# Mutations in a nanobody modelled against a CBS domain protein

The target was a CBS domain protein from Rhodospirillales.

Target sequence: MRVAEIMTRDVHFLSPDASVQQAARLMAELDVGALPVGEAADLRGILTDRDVLIRVVAQGRDPATTPVAAVMSSDVLTCTGEEPVEAVLLRMESRQVRRVPVLEEGRVVGMLGARAILAVAGKAAADDGGPGGRGPLR

Starting nanobody, numbered sequentially rather than by an antibody scheme: EVQLQASGGGLVQPGGSLRLSCAASGIISRFSLMSWYRQAPGKQREVVATIFNDGGTMYQDSVEGRFTISRDMAKNTVYLQMNSLKPEDTAVYFCNAYDKREGGKQYWGQGTQVTVSS

Here is the predicted structure of the unmutated complex.
Amino acid sequence: MRVAEIMTRDVHFLSPDASVQQAARLMAELDVGALPVGEAADLRGILTDRDVLIRVVAQGRDPATTPVAAVMSSDVLTCTGEEPVEAVLLRMESRQVRRVPVLEEGRVVGMLGARAILAVAGKAAADDGGPGGRGPLR
Amino acid sequence: EVQLQASGGGLVQPGGSLRLSCAASGIISRFSLMSWYRQAPGKQREVVATIFNDGGTMYQDSVEGRFTISRDMAKNTVYLQMNSLKPEDTAVYFCNAYDKREGGKQYWGQGTQVTVSS
Repeated sequence: MRVAEIMTRDVHFLSPDASVQQAARLMAELDVGALPVGEAADLRGILTDRDVLIRVVAQGRDPATTPVAAVMSSDVLTCTGEEPVEAVLLRMESRQVRRVPVLEEGRVVGMLGARAILAVAGKAAADDGGPGGRGPLR
Repeated sequence: EVQLQASGGGLVQPGGSLRLSCAASGIISRFSLMSWYRQAPGKQREVVATIFNDGGTMYQDSVEGRFTISRDMAKNTVYLQMNSLKPEDTAVYFCNAYDKREGGKQYWGQGTQVTVSS
């Protein structure tokens, strides 16, 4: 399965100057835990719901007046639509990210997210259901 | 299937105003948000303004203060009032609706051309 087959298209971007409150509202209505910052041709960063919790709420900052640019991550893991989903999910696990912008010729064309995680988890469970089984650590 | 029909584009001089309309064939209260996008020649389509189901709004920085998104729930129509238009606002404008309950299904209207030139 390739990233392009399961990625979300027509991505919503946050302006770097948008408030964290606006960002959190958009995350809630789109039911996503991360949004890219900038525009398709100029990816500036990514903001996650965890960033909001840790960098805004835990620090006592006002979400209504804190700009996204002040708390976003500028080192953004990206991928391409031609990559196998499993390869990208390994990198997502290593970097502890749940949503990744998908690039084509330097432009964001989609996001890889929760649907891909569920698809891989279902495949992994089926593969582990073979004769060998496994005993989970607790 | 819900259909969206955008209208109200045209040719206007700099500093002028236009009002775009996006009529839905169904009840718009079902959507978690509706947005206007625009696509200038040679550029990628970008979100310009968003209205949430509860009436809250968000705007792209370049249009805030000049554009106003609104809706009429009785007419199932979303509007974009565009004031103080500039040549850089020249684009095809599209309306979009997002249905959170259908796994994030999006509905797109056909575009309407806005041209700002002297």

All structures, and all judgments of whether binding rose, fell or held, came from computation rather than measurement.

1. The first mutant combined Leu33 to Asn in CDR1 with Asp54 to Ser in CDR2, and the modelled interface deteriorated sharply from that of the starting design. Leu33 had rested against target Leu30, and Asp54 had formed a salt bridge with target Arg25. The mutant could not be placed reliably on the target. A polar amide suits a leucine neighbor poorly, and serine has no charge to pair with arginine, so either mutation or both could have been responsible.

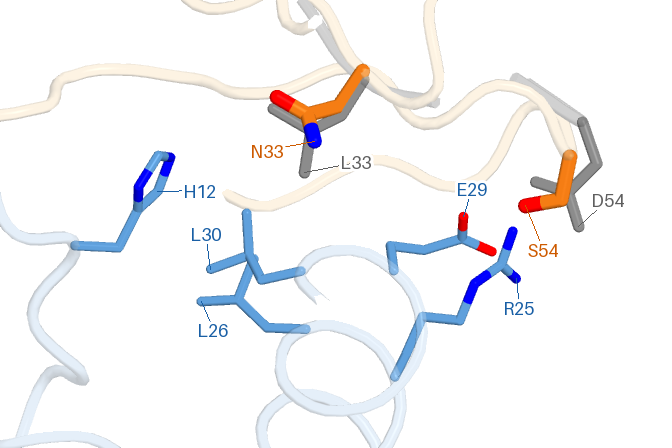
Leu33 to Asn and Asp54 to Ser are overlaid on the earlier pose, with old side chains in gray, new ones in orange, and target His12, Arg25, Leu26, Glu29 and Leu30 in blue. The close-ups each come from a single predicted structure, whose polar contacts are dashed; the description keeps to bonds found in a majority of the models.

2. Tyr98 to Ile, in CDR3, was computed to be unfavorable relative to the starting design. The tyrosine had engaged target Leu30 in two ways, lying against it and hydrogen bonding to its backbone. No dependable binding geometry emerged with isoleucine. Its shorter side chain is hydrophobic but cannot form a hydrogen bond, which suggested that hydrophobicity alone was insufficient here.

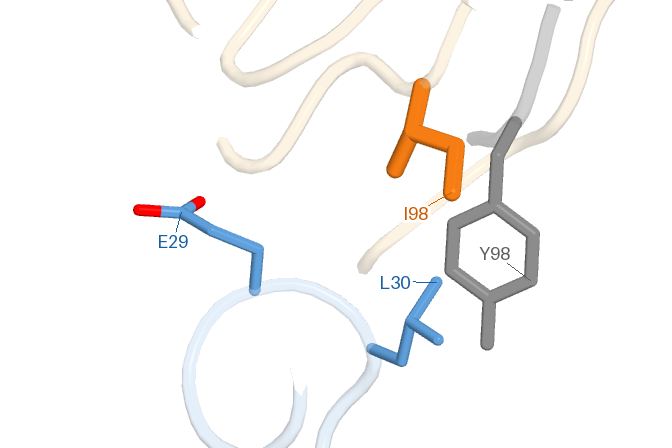
Tyr98 to Ile is shown with target Glu29 and Leu30.

3. With Phe52 to His in CDR2, predicted affinity decreased greatly from that of the starting design. Phe52 had lain across Arg25, Leu26 and Glu29 on a target helix, whereas the position of the mutant was uncertain. The smaller, more polar histidine ring was probably a poor match for a surface formed by a leucine and the nonpolar stems of two charged residues.

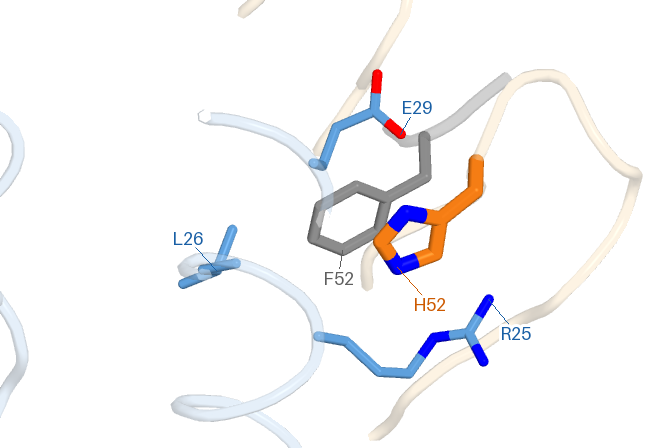
Phe52 to His is shown with target Arg25, Leu26 and Glu29.

4. Gln106 to Arg, in CDR3, left predicted affinity essentially unchanged. The glutamine had only grazed Arg9 and Asp10 of the target. Arginine settled against target Asp10 but formed no salt bridge with it, despite their opposite charges. The closer contact brought no evident benefit, and the starting design remained the best design so far.

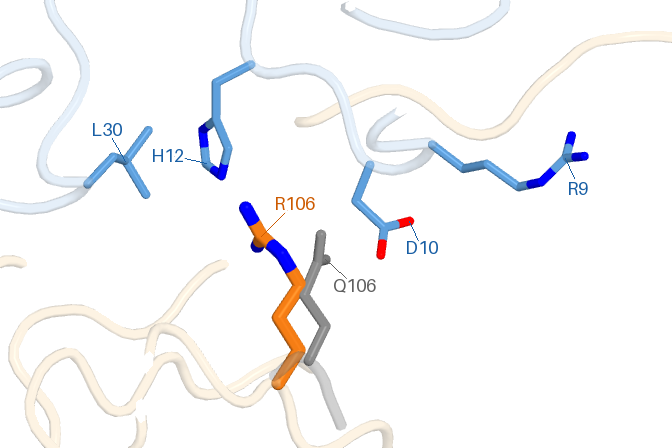
Gln106 to Arg is shown with target Arg9, Asp10, His12 and Leu30.

5. Two CDR2 mutations, Thr50 to Leu and Thr57 to Asp, were together predicted to stabilize the complex. Thr50 had made no consistent contact, whereas Leu50 reached Leu26 on the target helix. Position 57 went from a marginal contact with target Gln22 to a hydrogen bond made through its own backbone, and the binder's framework residue Tyr37 gained contact with target Asp10. Burial of nonpolar surface between the two leucines was a plausible source of the gain, although neither mutation was tested alone. Both were carried forward.

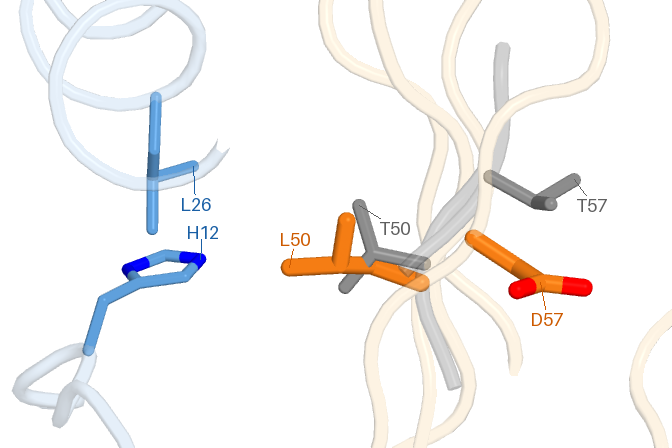
Thr50 to Leu and Thr57 to Asp are shown with target His12 and Leu26.

6. The predicted effect of Met58 to Leu, in CDR2 of this new design, was strongly negative. Both side chains contacted target Gln22 and Leu26, so the immediate partners did not explain the result. Elsewhere, binder Gln44 lost a hydrogen bond to the backbone of target Val108, and binder Glu64 approached the similarly charged target Asp17. Binder Ser32 and Asp61 gained packing against target Glu29 and Glu39, respectively. These scattered changes suggested that branched leucine seated the nanobody differently from flexible methionine, which was retained.

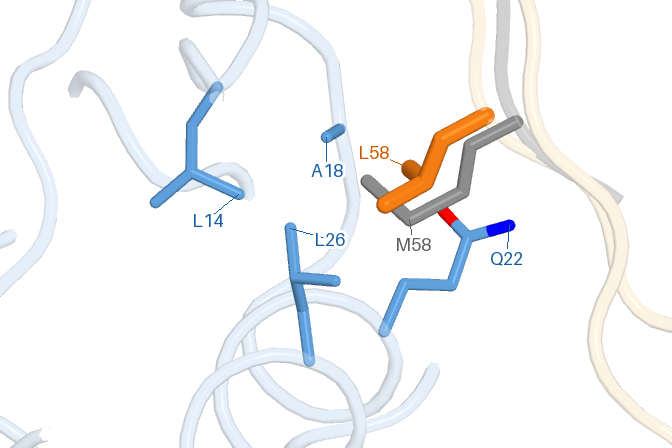
Met58 to Leu is shown with target Leu14, Ala18, Gln22 and Leu26.

7. Ser32 to Asp in CDR1, paired with Met58 to Asp, was predicted to destabilize the complex severely. Ser32 had hydrogen bonded to target Glu29, and Met58 had lain against target Gln22 and Leu26, but the mutant had no well-defined placement. Asp32 may have been repelled by the glutamate, and Asp58 would have put a charge beside a hydrophobic residue. The two effects could not be separated, and neither mutation was kept.

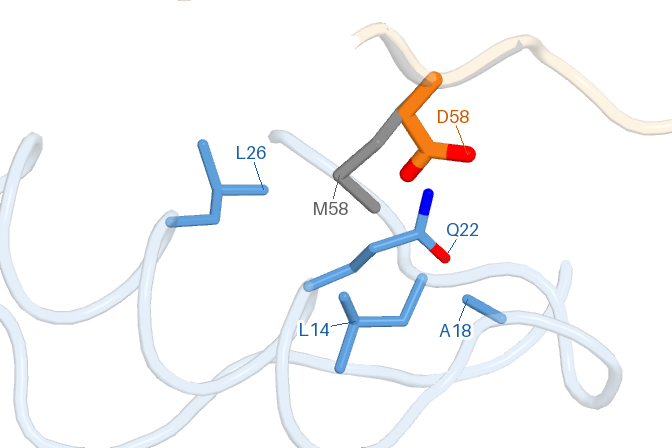
Met58 to Asp is overlaid on the earlier pose, with target Leu14, Ala18, Gln22 and Leu26.

8. When Ser32 to Asn was introduced alone, the modelled interface improved. Asparagine preserved the hydrogen bond that serine had made to target Glu29 and added one to that residue's backbone. Its longer, neutral side chain can both donate and accept hydrogen bonds, which probably let it engage the glutamate more fully without repulsion. A close approach of like charges, between binder Asp61 and target Glu39, also disappeared. Asn32 joined Leu50 and Asp57 in the best design so far.

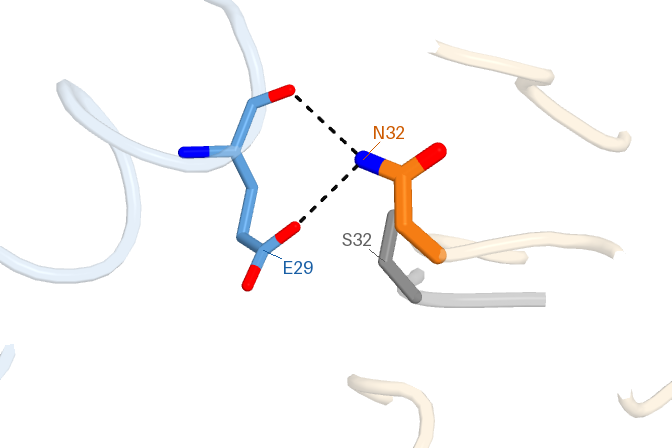
Ser32 to Asn is shown with target Glu29.

9. Ser35 to Phe, in CDR1, was computed to be highly unfavorable. Serine had scarcely reached His12 in a target loop, and phenylalanine packed against it. Binder Asn32 also gained packing against target Glu29, as did binder Leu33 against target Leu26 and Glu29. These added contacts did not account for the loss. The bulky ring may have crowded its surroundings, and serine was retained.

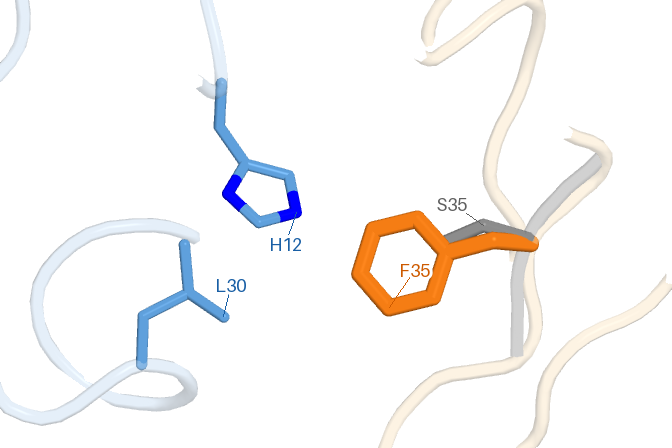
Ser35 to Phe is shown with target His12 and Leu30.

10. Met58 to Leu was combined with Glu102 to Arg in CDR3, and predicted affinity decreased markedly. Leu58 kept methionine's partners, target Gln22 and Leu26, while neither residue at position 102 engaged the target consistently. Binder Asn32 lost its hydrogen bond to the backbone of target Glu29, and binder Gln44 switched its bond from the backbone of target Val108 to that of Val109. Extra packing by binder Asn32 and Leu33 evidently did not compensate. Mutant 6 pointed to Leu58 as the likelier cause, and both mutations were discarded.

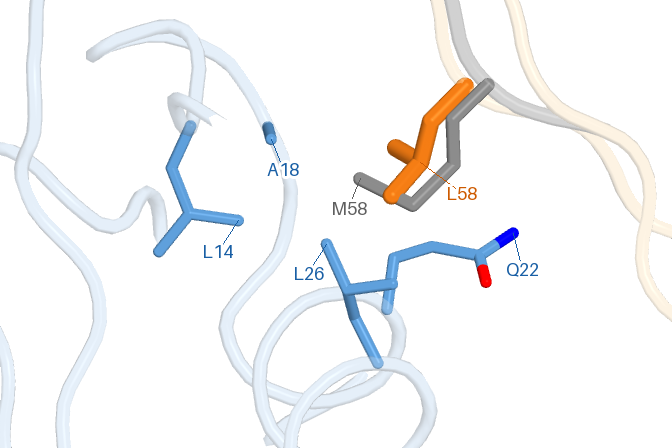
Met58 to Leu is shown alongside target Leu14, Ala18, Gln22 and Leu26.

11. For Leu33 to Phe together with Met58 to Leu, the predicted effect was approximately neutral. Leu33 had touched only target Leu30, whereas Phe33 spread over Leu26, Glu29 and Leu30 of the target helix. Position 58 kept its partners, and binder Phe52 gained contact with target Gln22. Against this, binder Asn32 and Tyr98 lost their hydrogen bonds to the target backbone, binder Trp108 left target Asp10, and binder Lys43 approached the positive charge of target Arg107. Broader packing appeared to balance the losses, and the best design so far was unchanged.

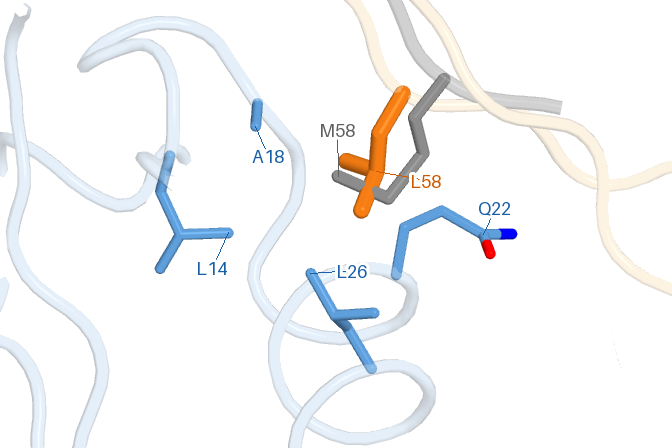
Met58 to Leu is drawn with Leu14, Ala18, Gln22 and Leu26 of the target.

12. Met58 to Leu was then tested alone in the design carrying Asn32, and the modelled interface deteriorated greatly. Methionine had contacted target Gln22 and Leu26, but this time no reliable arrangement of the complex was found with leucine. Because mutant 11 differed from this one only by Phe33, the aromatic ring appeared to have offset a substantial penalty from Leu58. Whether Phe33 would help alongside Met58 was not tested.

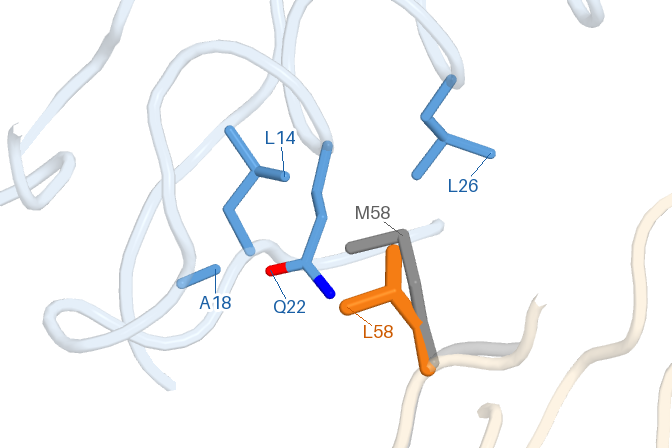
Met58 to Leu appears with target Leu14, Ala18, Gln22 and Leu26.

13. Asp54 to Glu, in CDR2, was predicted to destabilize the complex strongly. Although the negative charge was preserved, the salt bridge with target Arg25 gave way to a glancing contact. The backbone of neighboring binder Gly55 gained a hydrogen bond to that arginine, which did not make up the difference. The extra methylene of glutamate probably carried the carboxylate out of position, implying that side-chain length mattered to this charge pair.

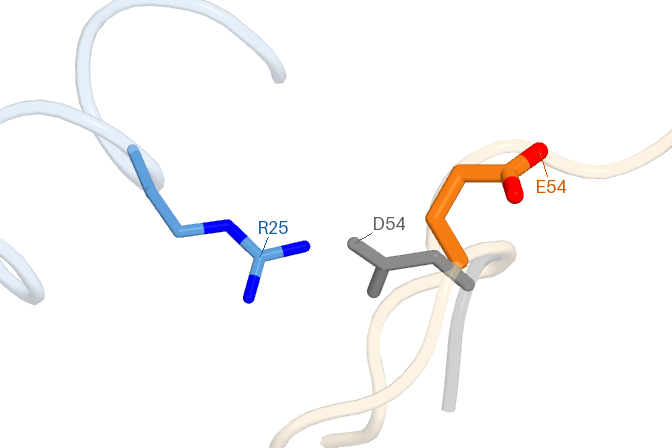
Asp54 to Glu is shown with target Arg25.

14. Phe52 to Leu produced a large decrease in predicted affinity. Without the ring that had covered target Arg25, Leu26 and Glu29, the nanobody could not be positioned with confidence. Leucine preserved hydrophobicity, and histidine in mutant 3 had preserved a flat ring, yet neither substituted for phenylalanine. The site therefore seemed to need a side chain that was at once broad, flat and nonpolar.

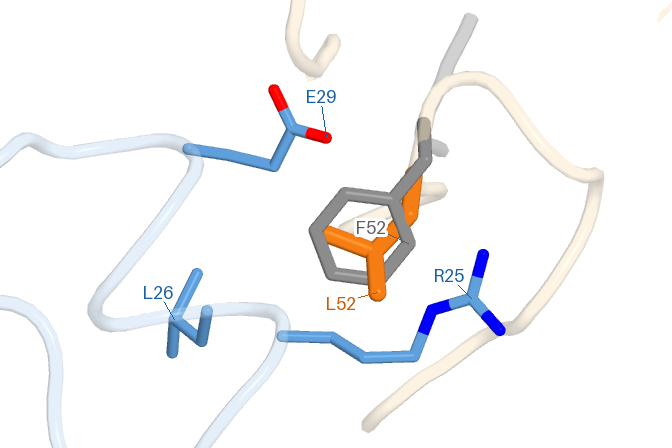
Phe52 to Leu is shown with target Arg25, Leu26 and Glu29.

15. Asp57 to Glu, in CDR2, had a negative predicted effect. In the best design so far, Asp57 only brushed target Gln22, without the hydrogen bond seen in mutant 5, and glutamate did the same. The only other change was added packing of binder Asn32 against target Glu29. The contacts offered no clear explanation, and aspartate was kept.

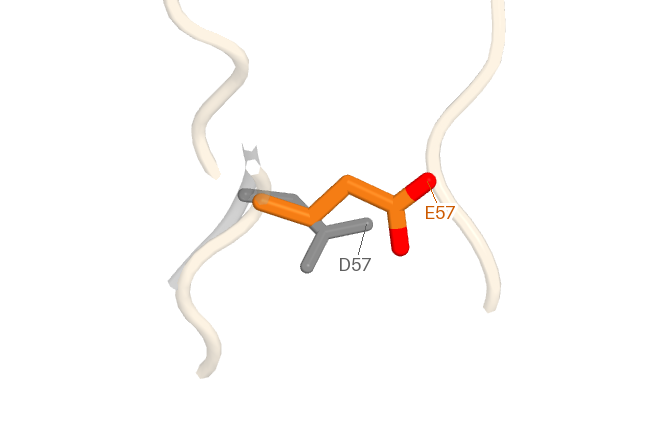
Asp57 to Glu is shown with no target residue near enough to be drawn.

16. The CDR1 pair Arg30 to Ser and Asn32 to Ser was computed to be unfavorable. Binder position 30 made no lasting contact with either side chain. Ser32 touched and hydrogen bonded to target Glu29 but lacked the bond that asparagine had made to its backbone. Since this reversed the mutation in mutant 8, position 32 was the likelier cause, though a contribution from position 30 could not be excluded.

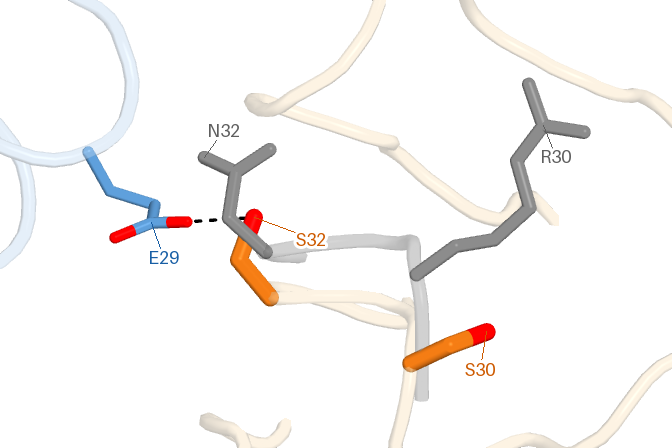
Asn32 to Ser and Arg30 to Ser are shown with target Glu29.

The best design overall was mutant 8, which carried Ser32 to Asn, Thr50 to Leu and Thr57 to Asp. Its modelled interface was greatly improved over that of the starting design and was predicted with moderate confidence.

Final sequence: EVQLQASGGGLVQPGGSLRLSCAASGIISRFNLMSWYRQAPGKQREVVALIFNDGGDMYQDSVEGRFTISRDMAKNTVYLQMNSLKPEDTAVYFCNAYDKREGGKQYWGQGTQVTVSS

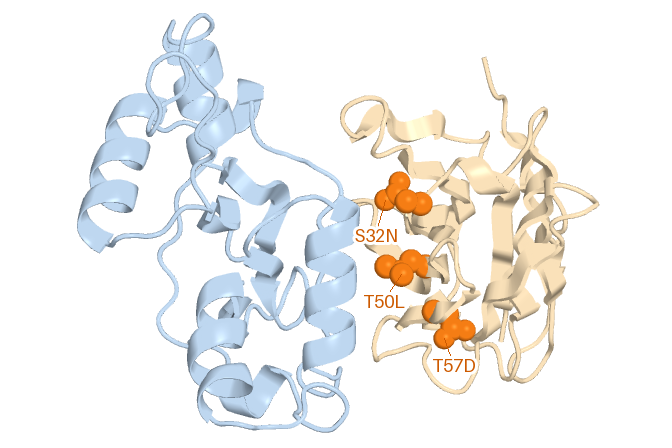
The whole final complex is shown with the target in pale blue, the binder in pale orange, and the side chains that differ from the start as orange spheres.

Taken together, the predictions favored a binder that covered the target helix from Gln22 to Leu30 with closely fitted nonpolar side chains. These included an aromatic Phe52, a flexible Met58 and a hydrophobic residue at position 33, along with Leu50, whose benefit was seen only jointly with Asp57. The favored polar partners were a short acidic Asp54 for target Arg25, a neutral amide at position 32 for target Glu29, and Tyr98 for the backbone of target Leu30. Framework contacts extended the interface but were not probed by mutation: binder Tyr37, Arg45 and Trp108 met target Asp10, while binder Gln44, Val47 and Asp61 met target Val108, His12 and Ser15, respectively.

On the binder, the predictions disfavored a bulky ring at position 35, histidine or leucine at 52, glutamate at 54 or 57, and isoleucine at 98. Leucine at 58 was tolerated only with Phe33, and the pairs Asn33 with Ser54 and Asp32 with Asp58 were strongly disfavored. In these models, a side chain's shape and reach mattered even when its charge or hydrophobicity was conserved, and added contact alone did not ensure higher predicted affinity.